# An antibody Fv on the helical face of a carrier domain

The surface covered here is mostly helical, with a greasy middle and an acidic rim. It belongs to a carrier domain-containing protein from Alphaproteobacteria, and the sequence shown may be one domain of it. The binder is an antibody Fv, a VH paired with a VL. All structures are models, and whether each mutation helped or hurt was computed, never measured.

Target: MASDKGEAEITAWCVAHLAKGLRRPAEKIDPQAKFTRLGVDSAMAVYLVAELEEWLGRELAPELAFEYPTIATLARHLAGEPD

Starting Fv: VH: QVQLVQSGAEVKKPGSSVKVSCKASGGTLSEYAIGWVRQAPGQGLEWVGSVIPVFDRANYARKFQGRVTITADKSSNIAYMELTSLRFEDTAVYYCARVVIIKAAKSPGRFSAVMDVWGQGTTVTVSS VL: QSALTQPPSASGSPGQSVTISCTGTYNDVRKLYFFSWYQQHAGKVPKLMIFESSKRPSGVPDRFSGSKSGNTASLTVSGLQAEDEADYYCSSFNRKKMLHVFGGGTKLTVL

Predicted starting complex, target first:
């Protein structure tokens, strides 16, 4: 396994990454909100999963952003799926 | 509506570098990716690479790895492509294009990535 | 880089239908799910004609249609008109590498 990141760490990473990309304070990035409410469109969500793939060292389908449309659900899925 | 306007034609010597600009208007670069496509005289379209400005991530076709740098300046709304160590075969029209992701309605979890807005092209001629 | 193979030329008379093929290798097709098509008139910039293998952007006439079967995408131009004379490129997106692939192009001549 190239990554041993847990749900909390993945959540924090996503929050920090989107805060930088959207130019917002991290505390304004609600991990329970749908990406669309955060102003994250389909393209940005696809690109976020690509960034996660590089960081986690795992092969990730970019479509995960559509199946798990919040940071929280995405992070939970990734933490529960070893591969 | 989004428009992409590129810098003017360049004549360069072999071994030199060129930096082509692509200014976006009617939208912001943080909302999409900018791709670069070239077309040599009488030839087909060839992907060079892209930049994803929101994450400062660039992706390059293997052929150009090590010679190309694609960047974006979100504050000025300009993307750039720099190609170094120019060769005669780098003579081409270089296009920038907006890359958009379109979610497939009837194929859950699938999407198209396409270039729906193109710059006018920048002719780069490599000549001794 | 993966190749998408197109015939170098195609032709038809006004009012006829022409189909242009775009074939990927078996391994590339598993990484390339949807295909798109671009039209380029001589001296002009490319224009998106088909996405998601079969859908048309707003403003593209319905005489342009696309399909996919196995590792082959097809563009069909029905009711051929003189202004359809152009180069046509298929393209797809490699989601793992975040890279686009173009076919070699097909020159369509209206006789």
């Amino acid at each position: 396994m190239a990554s041993d990141k847990g749900e909390a760490e993945i959540t924090a990473w996503c929050v920090a990454h989107l805060a930088k990309g959207l130019r917002r304070p991290a505390e304004k990035i609600d991990p329970q909100a749908k990406f669309t409410r955060l102003g994250v469109d389909s393209a940005m969500a696809v690109y976020l999963v690509a960034e996660l793939e590089e960081w986690l060292g795992r092969e990730l389908a970019p479509e995960l952003a559509f199946e798990y449309p919040t940071i929280a659900t995405l992070a939970r899925h990734l933490a529960g799926e070893p591969d | 509506q989004v428009q992409l306007v590129q810098s003017g034609a360049e004549v360069k010597k072999p071994g030199s570098s060129v930096k082509v600009s692509c200014k976006a208007s009617g939208g912001t670069l943080s909302e999409y990716a900018i791709g670069w496509v070239r077309q040599a005289p009488g030839q087909g379209l060839e992907w060079v690479g892209s930049v994803i400005p929101v994450f400062d991530r660039a992706n390059y076709a293997r052929k150009f790895q090590g010679r190309v740098t694609i960047t974006a300046d979100k504050s000025s709304n300009i993307a750039y492509m720099e190609l170094t160590s120019l060769r005669f075969e780098d003579t081409a029209v270089y296009y920038c294009a907006r890359v958009v992701i379109i979610k497939a309605a009837k194929s859950p979890g699938r999407f198209s990535a396409v270039m729906d807005v193109w710059g006018q092209g920048t002719t780069v001629t490599v000549s001794s | 880089q993966s190749a998408l193979t197109q015939p170098p030329s195609a032709s038809g008379s006004p009012g006829q239908s022409v189909t242009i093929s775009c074939t990927g290798t078996y391994n590339d097709v598993r990484k390339l799910y949807f295909f798109s098509w671009y039209q380029q008139h001589a001296g002009k910039v490319p224009k998106l004609m088909i996405f998601e293998s079969s859908k048309r952007p707003s403003g593209v006439p319905d005489r342009f249609s696309g399909s996919k079967s196995g590792n082959t995408a097809s563009l069909t131009v029905s009711g051929l008109q003189a202004e359809d004379e152009a180069d046509y490129y298929c393209s797809s997106f490699n989601r793992k590498k975040m890279l686009h692939v173009f076919g070699g192009g097909t020159k369509l001549t209206v006789l």

Residues are numbered sequentially along each chain. In the starting model, VH supplied most of the contacts. F55 in CDR-H2 lay across target residues H17, L18, M44, Y47, L48 and E51, while V54 beside it met G21 and M44. I52 and A33 touched Y47, and R57 formed salt bridges with E51 and E54. In CDR-H3, I101 met S42 and A43, K103 met F66, and F111 covered V46, P62, E63 and F66. VL added R95 and K96, paired with E63 and E59, and M98 against Y47 and A50. This Fv was the first current lead.

## The CDR-H2 tip and its surroundings

The first variant joined VH F55D + R57K. It was predicted to bind far more weakly, so the current lead stayed. F55 had covered a largely hydrophobic patch, and R57 had paired with E51 and E54. The model could not place the variant confidently, so its new contacts cannot be read. A likely reason is charge: D55 would put a negative, polar group where an aromatic ring had been, close to E51.

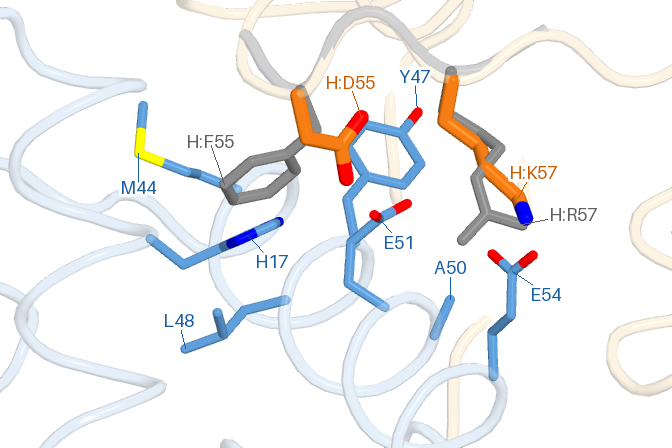
VH F55D + R57K, laid onto the earlier pose, near target H17, M44, Y47, L48, A50, E51 and E54, with the old side chains gray, the new ones orange and the target's residues blue. The close-ups each come from a single predicted structure, whose polar contacts are dashed; the discussion ignores those that don't recur across predictions.

VH F55L + G109R came next, and it was a far poorer predicted binder; neither mutation was kept. L55 stayed hydrophobic but gave up the aromatic ring, which may have left the patch around M44 and Y47 less well covered. G109, in CDR-H3, had only grazed E63 and F66, and R109 brought both bulk and charge there. Without a trustworthy pose, the two effects cannot be separated.

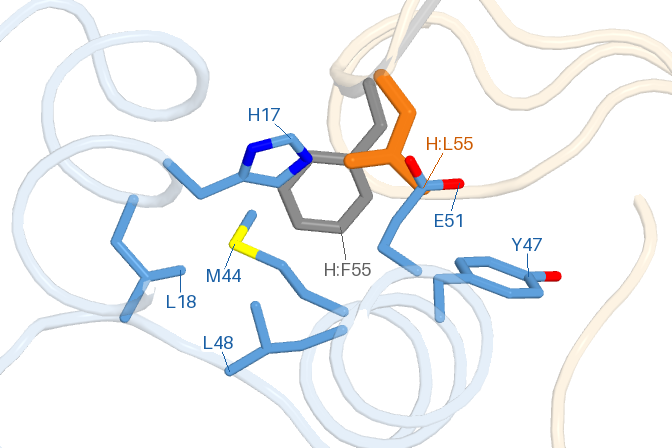
VH F55L, laid onto the earlier pose, with target H17, L18, M44, Y47, L48 and E51.

The next variant paired VH E31N, in CDR-H1, with VL S53N, in CDR-L2. The model rated it more likely to bind, and it became the current lead. E31 had sat at the edge of the interface, lightly touching D41; N31 touched D41 and A43, also lightly. Removing a negative charge beside an aspartate may have helped. VL residue 53 had no steady target contact before or after, so its share is unknown.

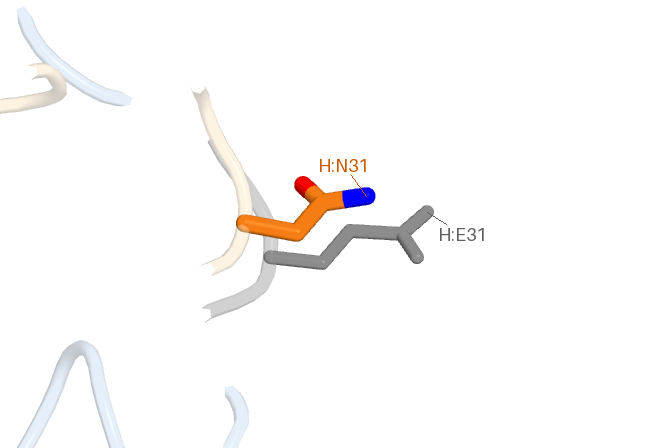
VH E31N, with no target residue close enough to be drawn.

VH V54Y was then combined with VL V29P, in CDR-L1. The modelled interface deteriorated badly, and the current lead was unchanged. V54 had been a small hydrophobic contact on G21 and M44. Y54 was larger and carried a polar hydroxyl, which may have suited that spot poorly, but no reliable placement emerged to show it. V29 had not steadily touched the target, though a proline there could still have altered its loop.

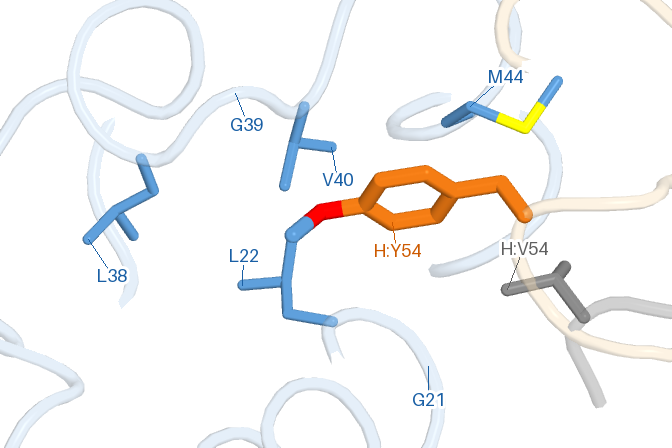
VH V54Y near target G21, L22, L38, G39, V40 and M44.

VH F55Y + R110K was the following variant, and it was predicted to bind more weakly than the current lead, which was retained. The contacts do not explain this. Y55 kept everything F55 had touched, namely H17, M44, Y47, L48 and E51, and its side chain added a hydrogen bond to the backbone of M44. K110 remained a light neighbour of E63 and also came near F66, while VL Y33 gained a hydrogen bond to E63.

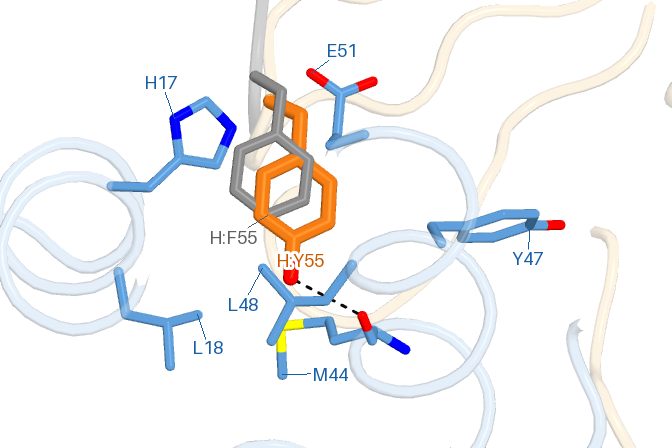
VH F55Y with target H17, L18, M44, Y47, L48 and E51.

Four mutations were then made together: VH F55H + G109S and VL V29I + R30L. The result was a far poorer predicted binder, and all four were dropped. H55 kept an aromatic ring but made it smaller and more polar, a plausible mismatch for the hydrophobic part of the patch. The VL residues had made no steady contact with the target. The variant's pose was too uncertain to assign blame.

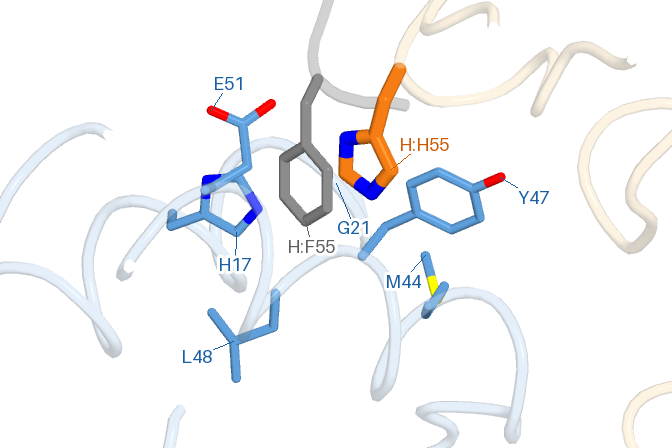
VH F55H with target H17, G21, M44, Y47, L48 and E51.

VH F55L returned, this time with R110Y. Again the variant was much less likely to bind, by the model, and the current lead held. Leucine at 55 had now appeared with two different partners, and the loss of the aromatic ring remained a reasonable suspect. R110Y also removed a positive charge near E63, however, and the model again offered no dependable pose.

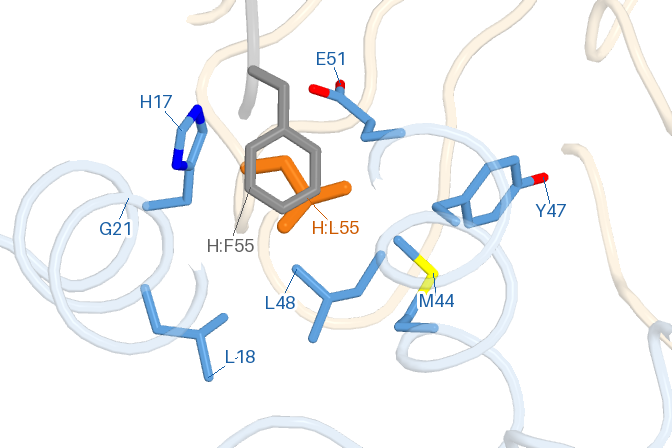
VH F55L with target H17, L18, G21, M44, Y47, L48 and E51.

## The Y47 and F66 contacts

VH I52V + F111Y changed one residue in CDR-H2 and one in CDR-H3. It was a poorer predicted binder, so neither mutation was carried forward. V52 still touched Y47, as I52 had. F111 had been resting on V46 and P62, and Y111 touched those plus E63 and F66. The listed contacts therefore do not account for the decline, though the smaller side chain at 52 may have filled less space.

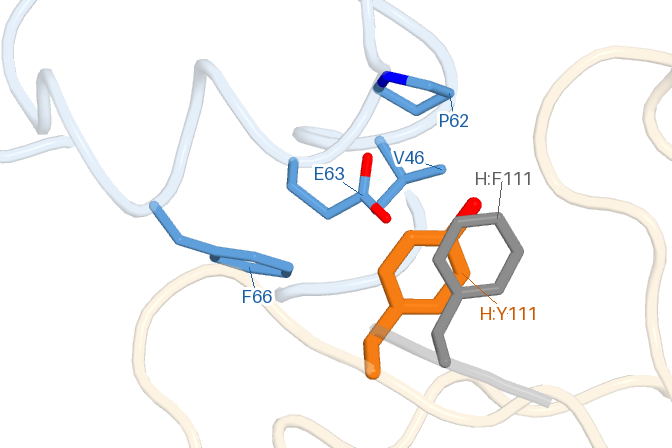
VH F111Y with target V46, P62, E63 and F66.

VH V54Y was tried again, now with R57N. The prediction was far weaker binding, and the current lead stayed as it was. R57 had packed on E51 and formed a salt bridge with it; N57 is neutral and could not replace that charge pairing. Tyrosine at 54 was under suspicion again, but with no confident model of the complex, neither mutation could be singled out.

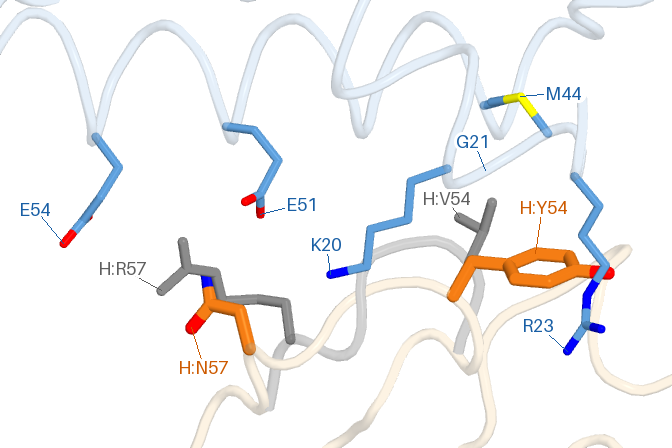
VH V54Y + R57N, laid onto the earlier pose, with target K20, G21, R23, M44, E51 and E54.

VH I52F + G109N followed. The modelled interface improved greatly, and this variant became the current lead. I52 had touched only Y47, whereas F52 covered A43, M44 and Y47, consistent with a larger aromatic side chain suiting this hydrophobic spot. N109 packed on E67, where G109 had merely grazed E63 and F66. R57, itself unchanged, also gained contact with Y47. The two mutations were not tested apart.

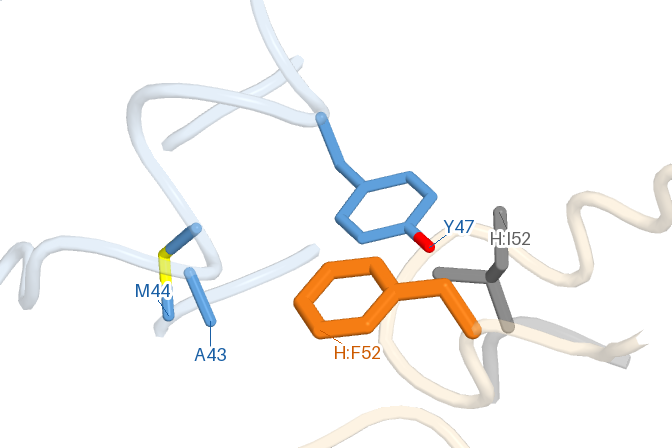
VH I52F with target A43, M44 and Y47.

## The corner at G21 and R23

VH S30R + V54F altered CDR-H1 and CDR-H2 together. It was a better predicted binder and took over as the current lead. S30 had made no steady contact; the side chain of R30 formed a hydrogen bond to the backbone of G21 and packed on R23, despite the like charges. F54 added L18 and L22 to the G21 and M44 contacts of V54, as its greater hydrophobic size would allow. N31 gained packing on M44, while F55 lost it.

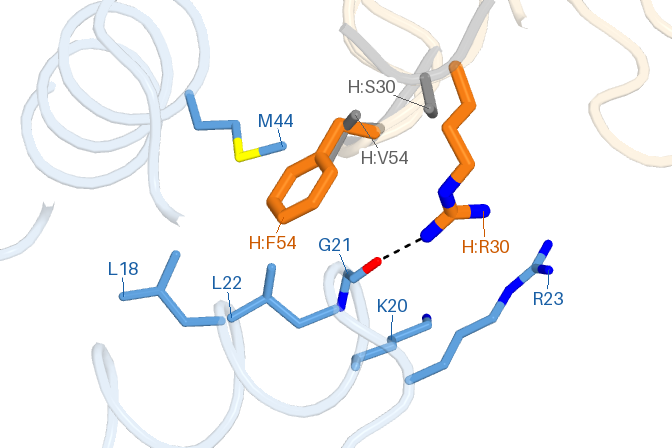
VH V54F + S30R with target L18, K20, G21, L22, R23 and M44.

VH N31D + R110G was next, and the model expected weaker binding; the current lead was kept. N31 had packed on M44, but D31 only grazed M44 and D41. R110 had formed a salt bridge with E63, and G110 could not. Charge offers a likely reason on both counts: a negative group placed near D41, and a positive one taken from E63. R30 also lost its packing on R23.

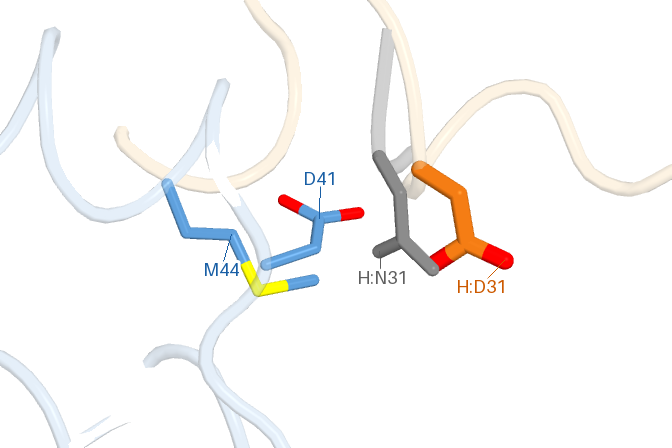
VH N31D with target D41 and M44.

## CDR-H3 over S42 and F66

VH K103M was paired with VL K96V, in CDR-L3. The variant was less likely to bind, by the model, and was set aside. M103 kept the F66 contact of K103 and added S42, so nothing at that position explains the drop. V96 still packed on E59 but lost the salt bridge K96 had made, a plausible cost. Elsewhere, N31 gained a hydrogen bond to D41, and N109 moved from E67 to F66.

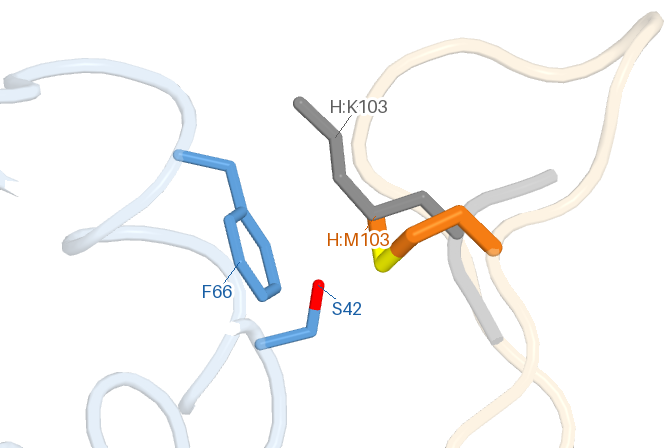
VH K103M with target S42 and F66.

The next variant combined VH A33V + K103P + A105E with VL K31Y. It was predicted to bind more tightly, and all four mutations entered the current lead. V33 kept the Y47 contact of A33 with a slightly larger hydrophobic side chain. P103 touched S42 as well as F66, where K103 had touched F66 alone. E105 had no steady contact, and VL Y31 only brushed E59. F55 regained M44 but lost H17. Which mutation mattered most is unknown.

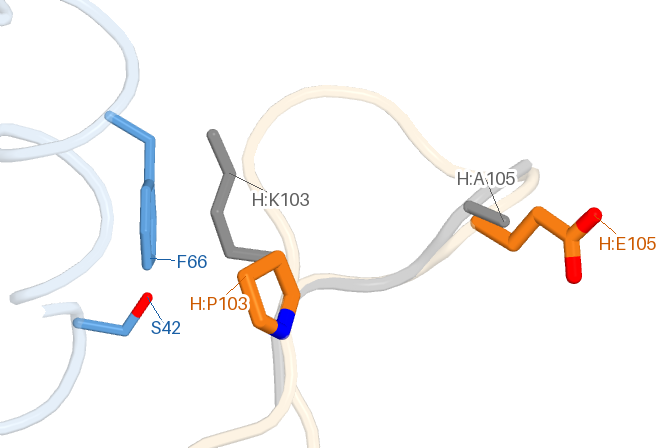
VH K103P + A105E with target S42 and F66.

VH I101P + F111I then changed two hydrophobic residues of CDR-H3. The modelled interface deteriorated severely, and the current lead remained. I101 had packed on S42 and A43; P101 kept A43 and made a hydrogen bond to S42 through its own backbone. I111 held V46 and E63 but lost P62 and F66, perhaps because it is smaller and not aromatic. R57 also lost A50, and N109 lost E67.

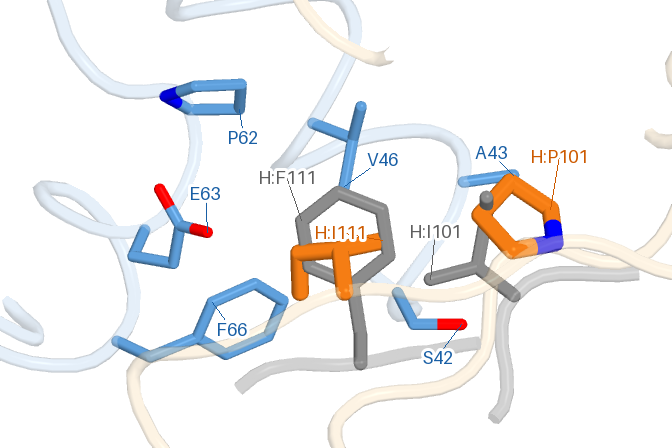
VH F111I + I101P with target S42, A43, V46, P62, E63 and F66.

## CDR-H1 and CDR-H2 around M44

VH F54N + N109S proved a far poorer predicted binder, and the current lead did not change. F54 had packed on L18, G21, L22 and M44; N54 kept only M44, as might be expected of a small polar side chain in a hydrophobic setting. N109 had packed on F66 and E67, while S109 only skimmed E63 and F66. R30 lost its hydrogen bond to the backbone of G21, and N31 lost M44.

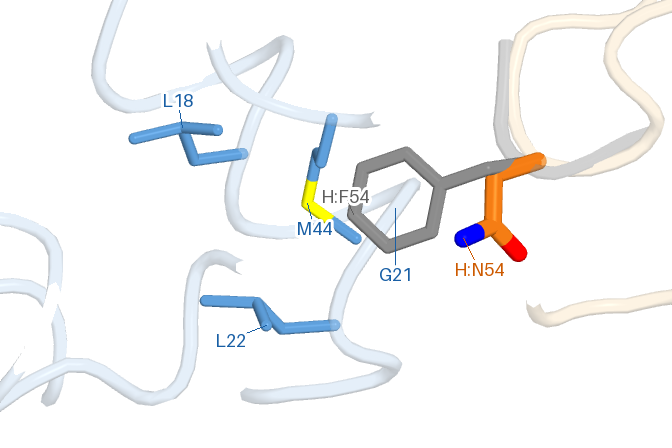
VH F54N with target L18, G21, L22 and M44.

VH R30S + F54V was predicted to bind more weakly, and the current lead was retained. R30 had packed on R23 and made side-chain hydrogen bonds to the backbone of K20 and G21; S30 only grazed R23. V54 kept G21 and M44 but lost L18 and L22. The smaller side chains probably gave up useful contact, though F55 regained H17. N31 lost M44.

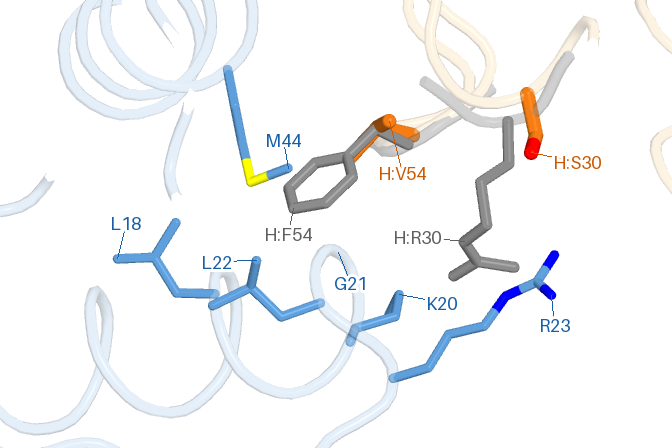
VH F54V + R30S with target L18, K20, G21, L22, R23 and M44.

## The final Fv

The overall best was the variant that brought in VH A33V + K103P + A105E and VL K31Y. It also carried VH S30R, E31N, I52F, V54F and G109N, and VL S53N. It was a far better predicted binder than the starting Fv, with a confidently modelled interface.

Final Fv: VH: QVQLVQSGAEVKKPGSSVKVSCKASGGTLRNYVIGWVRQAPGQGLEWVGSVFPFFDRANYARKFQGRVTITADKSSNIAYMELTSLRFEDTAVYYCARVVIIPAEKSPNRFSAVMDVWGQGTTVTVSS VL: QSALTQPPSASGSPGQSVTISCTGTYNDVRYLYFFSWYQQHAGKVPKLMIFENSKRPSGVPDRFSGSKSGNTASLTVSGLQAEDEADYYCSSFNRKKMLHVFGGGTKLTVL

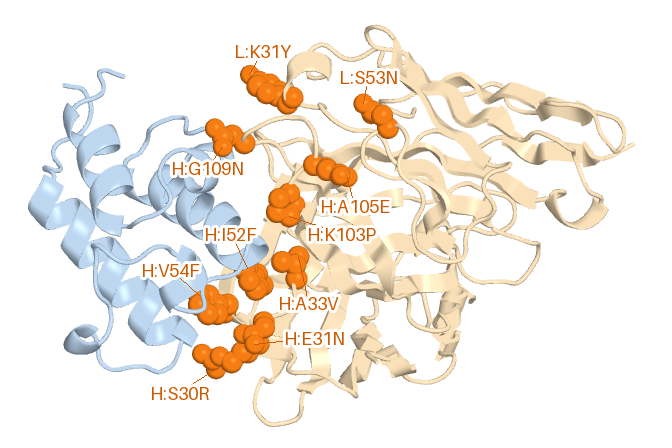
The whole final complex, with the target pale blue, the binder pale orange and the side chains that differ from the start shown as orange spheres.

## What this target wants from a binder

The predictions favor aromatic, hydrophobic side chains from CDR-H2 over the target's M44 and Y47. Phenylalanine was the favored residue at VH 52, 54 and 55. At 55, aspartate, leucine, histidine and tyrosine all appeared in poorer variants, tyrosine in the least damaging. At 54, valine, asparagine and tyrosine also fared worse, so an aromatic ring alone was not enough. Each of these changes had a partner, so the lesson is strong in pattern but not isolated.

Around this center, the acidic rim appears to favor positive charge. VH R57 faced E51 and E54, and VH R110 and VL R95 faced E63. Replacements at 57 and 110 occurred only in poorer variants; R95 was never tested. VL K96 is less certain: losing its salt bridge to E59 accompanied a decline, yet the final model shows no K96 contact. Near D41, neutral N31 looks preferable to an acid.

In CDR-H3, the predictions favor keeping I101 and F111, with N109 beside F66 and E67. P103 and V33 arrived in a favorable group, so their separate value is open. R30 is promising at the K20 and G21 backbone, but it was gained and removed alongside F54. The changes to avoid first are polar or acidic residues in the hydrophobic center, smaller side chains at 52 and 54, and the loss of positive charge facing the glutamates.